# Fitting a nanobody to a charged patch on PaaD

How do you grip a surface that mixes opposite charges with greasy side chains? On the thioesterase PaaD, the site in question runs from a helical stretch bearing Arg9, Phe12, Asp13 and Gln19, through a loop at Gly22, into a strand carrying Glu24, Ile25 and Leu28. Any polar group buried here gives up water and needs a partner in return.

The target sequence: MSTGSITAREMFDADQASQALGIEISELAPGSATVTVTVGETMVNGHGITHGGYVFLLADTAFALACNGYEDSAVAARADIRFLRPTRLGDTLTAVATEKARGGRSGIYDVTVRNGNTVVAEFRGDSRTITR

The starting nanobody: QVQLQESGGGLVQAGGSLRLTCALSERFRNINLNGWFRQPPGKEREFVASLSRVQGTTHYTDSVKGRFTISRDNAENTLYLQMNSLKTEDTAVYYCAAGSFTKPDSTESYSYWGQGTQVTVSS

Predicted complex (target, then binder):
Amino acid sequence: MSTGSITAREMFDADQASQALGIEISELAPGSATVTVTVGETMVNGHGITHGGYVFLLADTAFALACNGYEDSAVAARADIRFLRPTRLGDTLTAVATEKARGGRSGIYDVTVRNGNTVVAEFRGDSRTITR
Amino acid sequence: QVQLQESGGGLVQAGGSLRLTCALSERFRNINLNGWFRQPPGKEREFVASLSRVQGTTHYTDSVKGRFTISRDNAENTLYLQMNSLKTEDTAVYYCAAGSFTKPDSTESYSYWGQGTQVTVSS
């Protein structure tokens, strides 16, 4: 197994929550990540609309992968999300995380969540590297 | 680090059947992508079959379509490859694999591999 993003891959493979939902990685590099999920029956409310917590979880997963693509491990220090459109059972959501700044022990990442070509949420996360 | 353990290989006559088993350690209970690859004598490792656990999606290489079936018993945390109508060209070391990337026929999508089990199909 080569180095590079090995910490991010190991973290994700052990992430029981993401694995249970079937979240998948399509792109992974230091400072960036793309993940997808198909909205399942356990993720919707009584109106068939995706609970916002799952949209947040998808975005948070992309953020975690992007910031853990370096030698040191990182954790979330802050995150916020703006929900722009509802999603529904059967939708396939794609979250793309992009590093906006990195300095010292801190990083800032934006995650755009799309349903097809439609932006459904915008997320920003602040990361902090941790000492092993 | 990670334990994936294949069993069920052996010698079988052409036209016969064999079922391979891969025991997955508990840490892989929820891992989404599972696959089988094989390495024929003198050749590179090649994709055989994959299963996306949550979506239930399967993929097969063309040469095994209709003859091989991948499945998983989630309660026993065990992956299977049922191989029917075996041909001599199916002779290979078979590997089970687990991972999380979206490209199920790429070895790079799988971070964890078993040790392999030999399948030999005699004419």

All structures and binding outcomes here are computed, not measured. Numbering runs sequentially along each chain, with no antibody scheme. Mutations are always in the nanobody, and each design is built on the best design so far.

## R53F

Does R53F retain less affinity than the starting design? Yes, far less is predicted. In CDR2, Arg53 hydrogen-bonds to the backbone of the target's Gln19. Phenylalanine's ring cannot donate such a bond, which may be why no reliable pose emerges.

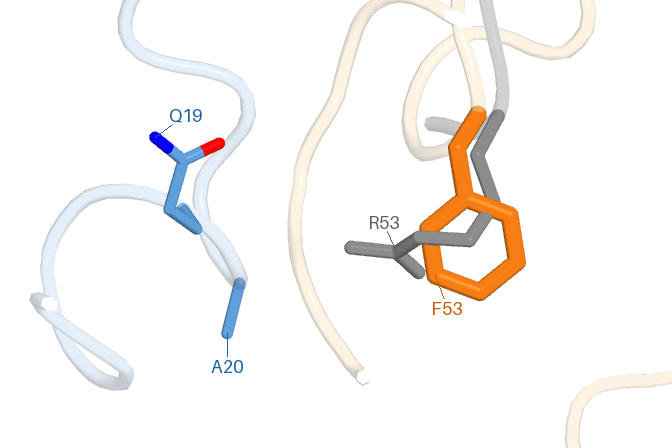
R53F near target Gln19 and Ala20, with the old side chain in gray, the new one in orange and target residues in blue. Here and below, any dashes link polar atoms that lie close in one sampled model; the text counts only contacts that most of the models share.

## E108R

Would E108R be preferred for engaging the target? No, the two are predicted to bind about equally. This CDR3 residue bonds to the target's Arg9 through its backbone, and that bond survives the charge reversal.

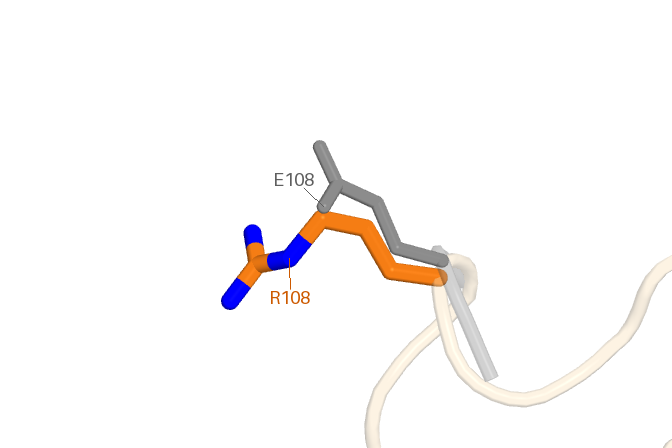
E108R, with no target residue close enough to draw.

## S100D + E108A

What happens to binding with S100D + E108A? It likely falls sharply, and the pose becomes uncertain. CDR3's Ser100 packs on the target's Phe12, hydrogen-bonds to Asp13 and Gln19, and pairs backbones with Ile25. An acid beside Asp13 is the natural suspect, though position 108 changes too.

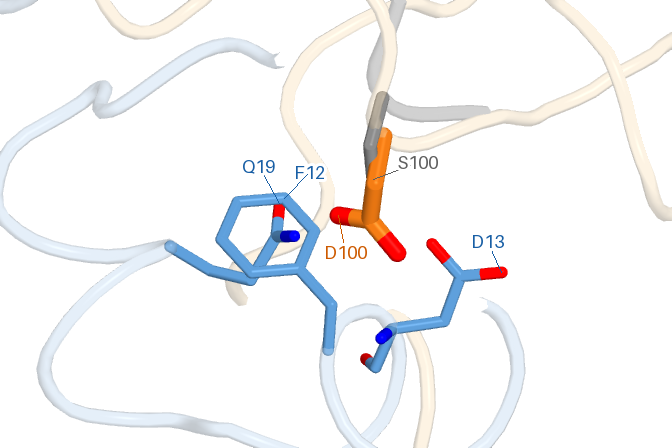
S100D laid onto the earlier design's pose, near target Phe12, Asp13 and Gln19.

## Q55N

Where does Q55N land relative to the best design so far? Far below it in the prediction, with no dependable pose. CDR2's Gln55 only grazes the target's Gly22 and Glu24, so its contacts don't explain why shortening it costs so much.

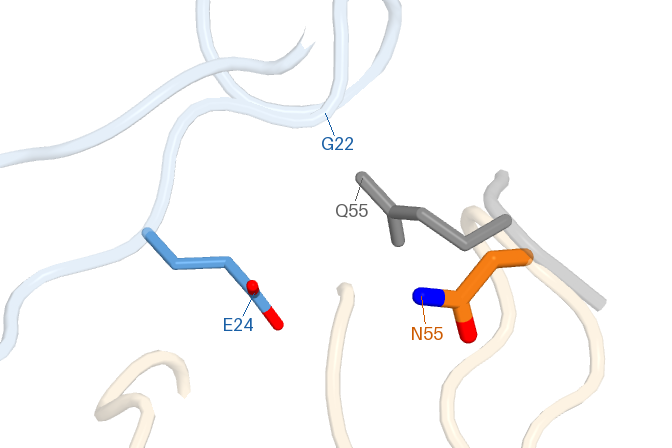
Q55N near target Gly22 and Glu24.

## N32S

Does N32S hold the target less well? Yes, predicted binding weakens and the pose is uncertain. CDR1's Asn32 packs on the target's Gly22, hydrogen-bonds to Glu24 and reaches Gln19 through its backbone. Serine may be too short to fill that role.

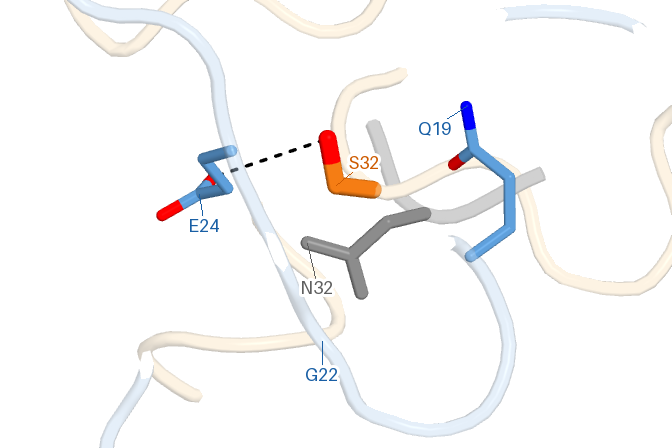
N32S near target Gln19, Gly22 and Glu24.

## F101E

Would F101E be the better choice? No, the starting design is expected to bind far better. CDR3's Phe101 rests on the target's Arg9, Ile25 and Leu28. Glutamate might seem a match for Arg9, but it yields no convincing pose, probably because this largely greasy patch suits a ring.

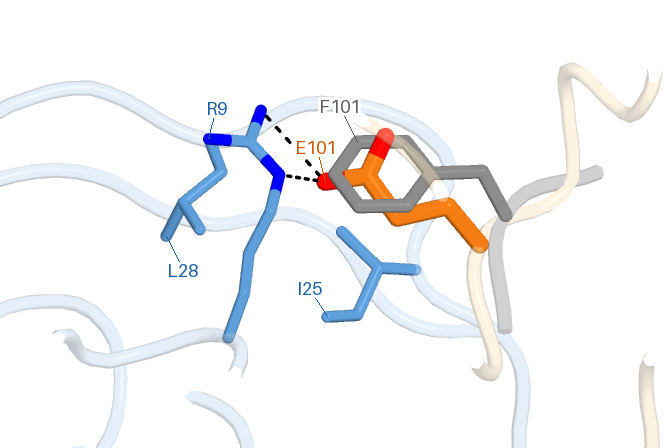
F101E near target Arg9, Ile25 and Leu28.

## E108W

What does E108W do to binding? It likely stays put. Tryptophan keeps the backbone bond to the target's Arg9, just as arginine does, suggesting that this side chain matters little.

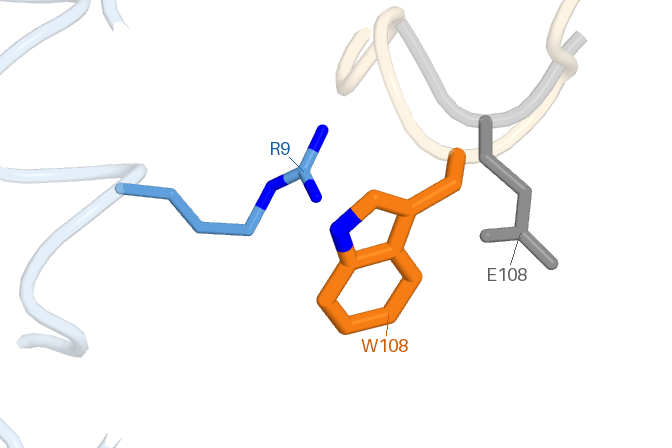
E108W near target Arg9.

## S52K

Where does S52K land? Far above the starting design in predicted binding. CDR2's Ser52 hardly reaches the target's Glu24, whereas lysine packs against it and forms a salt bridge. Length and positive charge appear to suit this acid, and S52K becomes the best design so far.

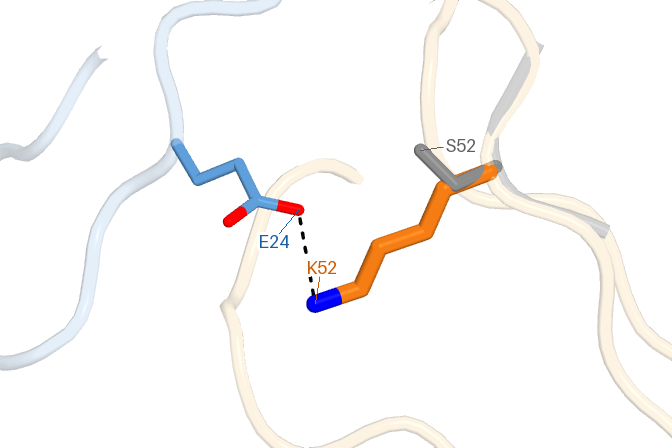
S52K near target Glu24.

## S100P + F101I

Does S100P + F101I retain less affinity than the Lys52 design? Yes, the predicted loss is large. Proline touches the target's Phe12 and Asp13 but, with no backbone NH or hydroxyl, makes none of serine's hydrogen bonds. Isoleucine keeps only the Arg9 contact, and the nanobody's Thr102 leaves target Ser26. Either mutation could be responsible.

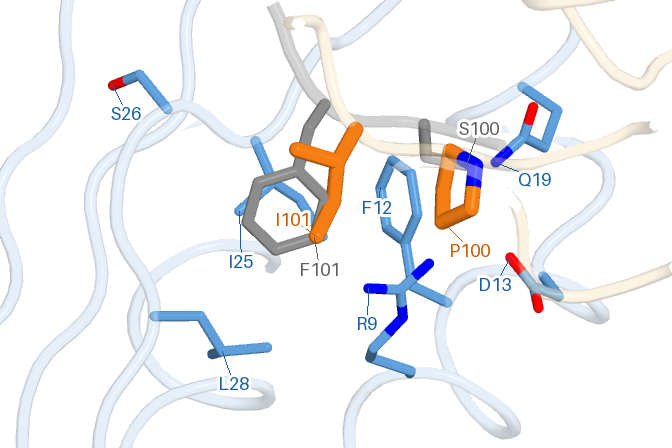
S100P + F101I near target Arg9, Phe12, Asp13, Gln19, Ile25, Ser26 and Leu28.

## S100D

Would S100D alone be preferred? No, the best design so far is modelled to bind far better. Aspartate keeps the contacts with the target's Phe12 and Ile25 but loses the hydrogen bonds to Asp13 and Gln19. It also sets a negative charge beside Asp13, plausibly turning attraction into repulsion.

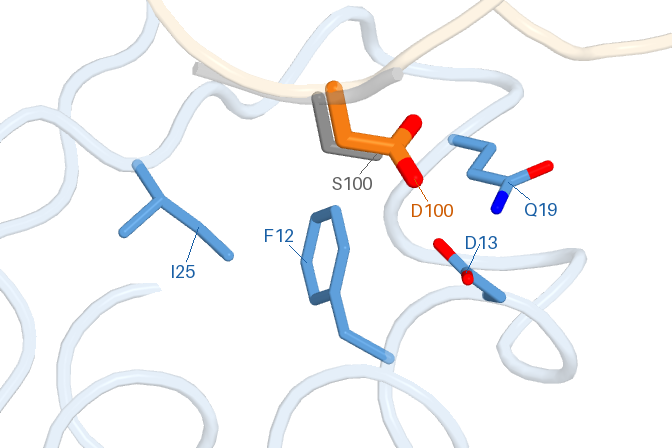
S100D near target Phe12, Asp13, Gln19 and Ile25.

## S100W + Y112N

What happens to binding with S100W + Y112N? It likely goes down. Tryptophan packs more widely than serine and still bonds to the target's Asp13 and Ile25, though not Gln19. In CDR3, Asn112 gives up tyrosine's hold on Asp13, and the nanobody's Asn32, Gln55 and Ser111 also lose hydrogen bonds. Extra packing apparently cannot make up for this.

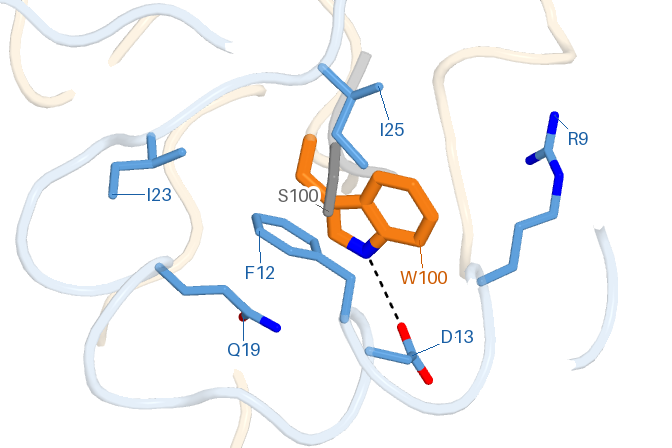
S100W near target Arg9, Phe12, Asp13, Gln19, Ile23 and Ile25.

## K52L

Where does K52L land? Far below the best design so far, by prediction. Leucine still packs on the target's Glu24 but cannot form the salt bridge, which points to charge as the source of lysine's advantage.

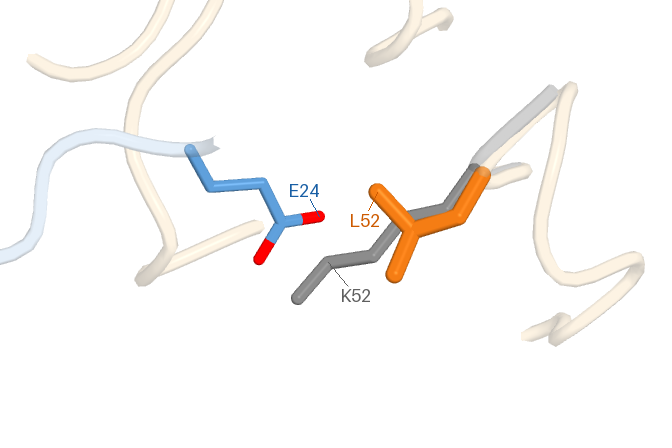
K52L near target Glu24.

## N32F

Does N32F give up affinity? Yes, a great deal is predicted to go, and no trustworthy pose remains. Asn32 lies against the target's Gly22, with its backbone bonded to Gln19. Since smaller serine and larger phenylalanine both fare worse, the spot seems to favor asparagine's size and polarity.

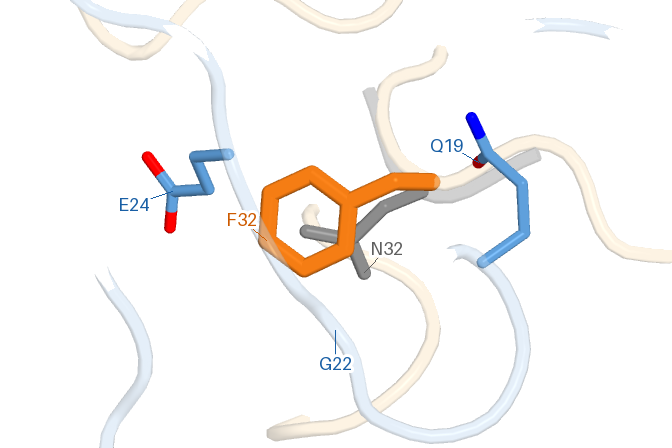
N32F near target Gln19, Gly22 and Glu24.

## S100N + S109E

Would S100N + S109E engage the target better? No, it is expected to bind far worse. Asn100 keeps the bonds to the target's Asp13 and Ile25 but merely packs on Gln19. In CDR3, Glu109 loses serine's faint touch on Arg9. The nanobody's Asn32 and Gln55 lose hydrogen bonds and Phe101 slips off target Leu28, hinting at a shifted fit that can't be pinned on either mutation.

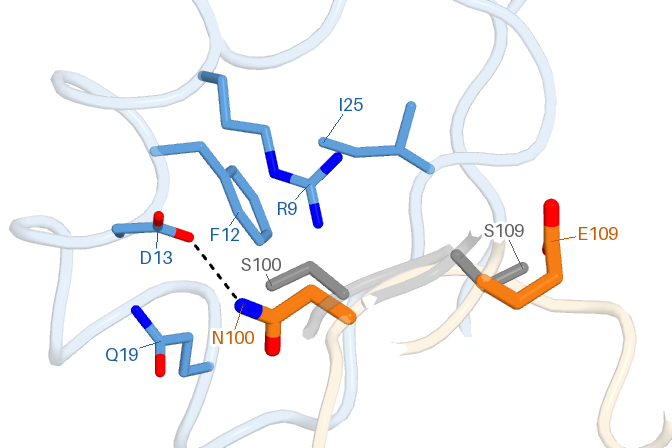
S100N + S109E near target Arg9, Phe12, Asp13, Gln19 and Ile25.

## I31N + G99A

What becomes of binding with I31N + G99A? It likely declines. CDR1's Asn31 gains a hydrogen bond to the target's Gln19, which isoleucine only brushed, while CDR3's Ala99 remains marginal, like glycine. But the nanobody's Ser100 loses its bond to Gln19, Tyr112 its bond to Asp13, and Thr102 its packing on Ser26. The pair may unsettle CDR3.

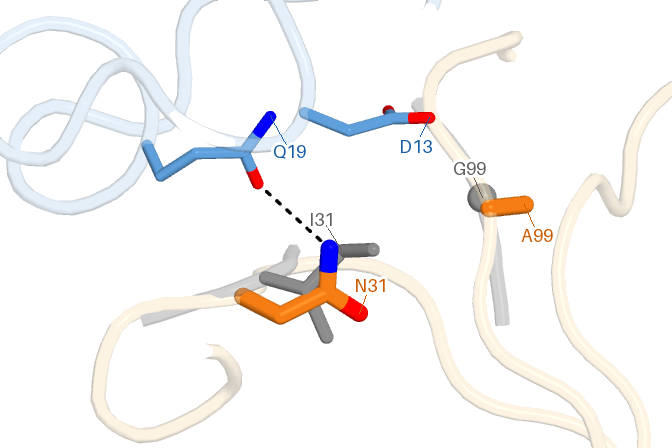
I31N + G99A near target Asp13 and Gln19.

## R53F + F101R

Where does R53F + F101R land? Far lower in predicted binding. Phe53 loses arginine's bond to the target's Gln19 backbone, and Arg101 abandons Ile25 and Leu28 while bringing a like charge close to Arg9. The nanobody's Val54 gains packing on Ala20, but Ser100 loses its Gln19 bond. R53F was already costly alone, so F101R's share is unclear.

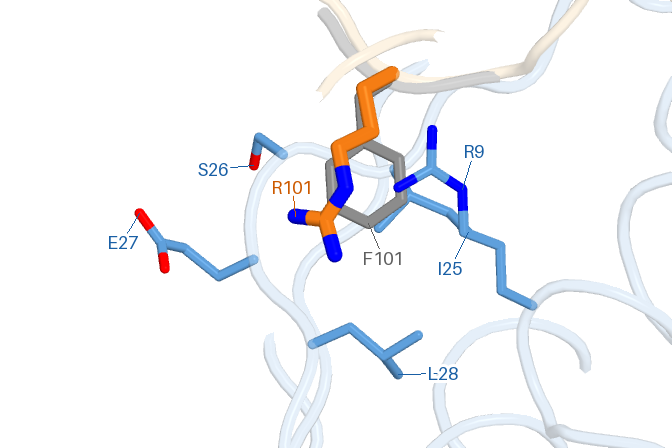
F101R near target Arg9, Ile25, Ser26, Glu27 and Leu28.

## Q55R

Does Q55R retain less affinity? No, it is predicted to hold more. In the Lys52 design, Gln55 bonds to the backbone of the target's Gly22; arginine trades that for packing on Thr38. Given the loss with shorter asparagine, reach may be what counts. Q55R is carried forward alongside S52K.

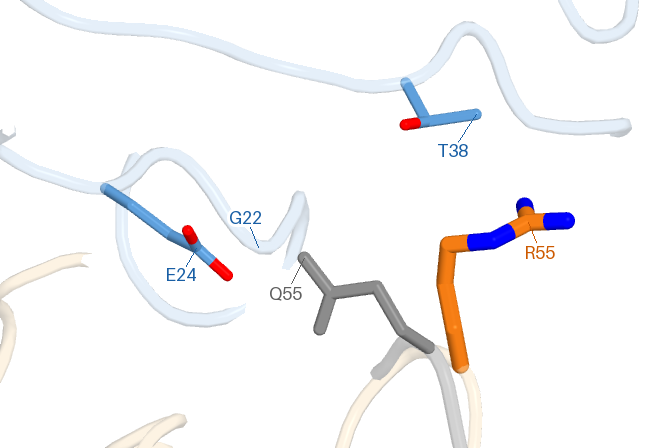
Q55R near target Gly22, Glu24 and Thr38.

## S111A + Y112H

Would S111A + Y112H be preferred over the best design so far? Yes, it is expected to bind better, and both mutations stay. In CDR3, Ala111 gives up serine's hydrogen bond to the target's Arg9, while His112 keeps tyrosine's hold on Asp13 and adds packing on Glu10. CDR1 also engages further, with Arg27 bonding through its backbone to target Gln16, and Phe28 and Ile31 packing on Asp13. The pair may let the loops settle closer, though neither mutation can be credited alone.

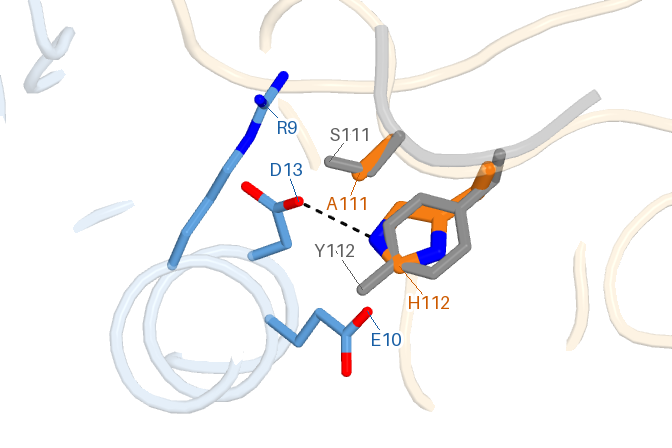
S111A + Y112H near target Arg9, Glu10 and Asp13.

## What PaaD wants from a binder

The best design overall carries S52K + Q55R + S111A + Y112H. It has a confidently modelled interface and is predicted to bind far better than the start.

Its sequence: QVQLQESGGGLVQAGGSLRLTCALSERFRNINLNGWFRQPPGKEREFVASLKRVRGTTHYTDSVKGRFTISRDNAENTLYLQMNSLKTEDTAVYYCAAGSFTKPDSTESYAHWGQGTQVTVSS

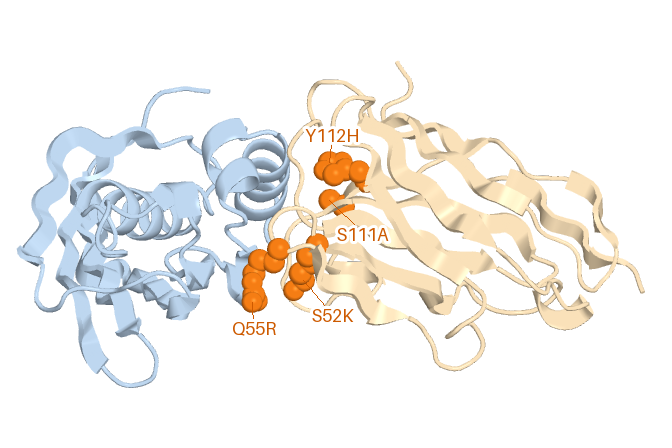
The final complex, with the target in pale blue, the nanobody in pale orange and the mutated side chains as orange spheres.

Around the target's loop and strand, the predictions favor long, basic side chains in CDR2: lysine at 52 to pair with Glu24, arginine at 53 for the Gln19 backbone, and arginine at 55 to reach Thr38. In CDR1, they favor keeping Asn32 against Gly22.

In CDR3, they favor a small, neutral serine at 100 beside the target's Phe12 and Asp13, and phenylalanine at 101 across Arg9, Ile25 and Leu28, with the backbones of 100 and 102 bonded to Ile25. Position 112 does best with a ring that can hydrogen-bond to Asp13, here histidine together with Ala111. Position 108 works through its backbone and tolerates very different side chains.

The predictions argue against an acid at 100, a charge at 101, greasy replacements at 52 or 53, a shorter side chain at 55, and shrinking or enlarging Asn32. They also discourage new contacts that come at the cost of the hydrogen bonds around the target's Asp13 and Gln19.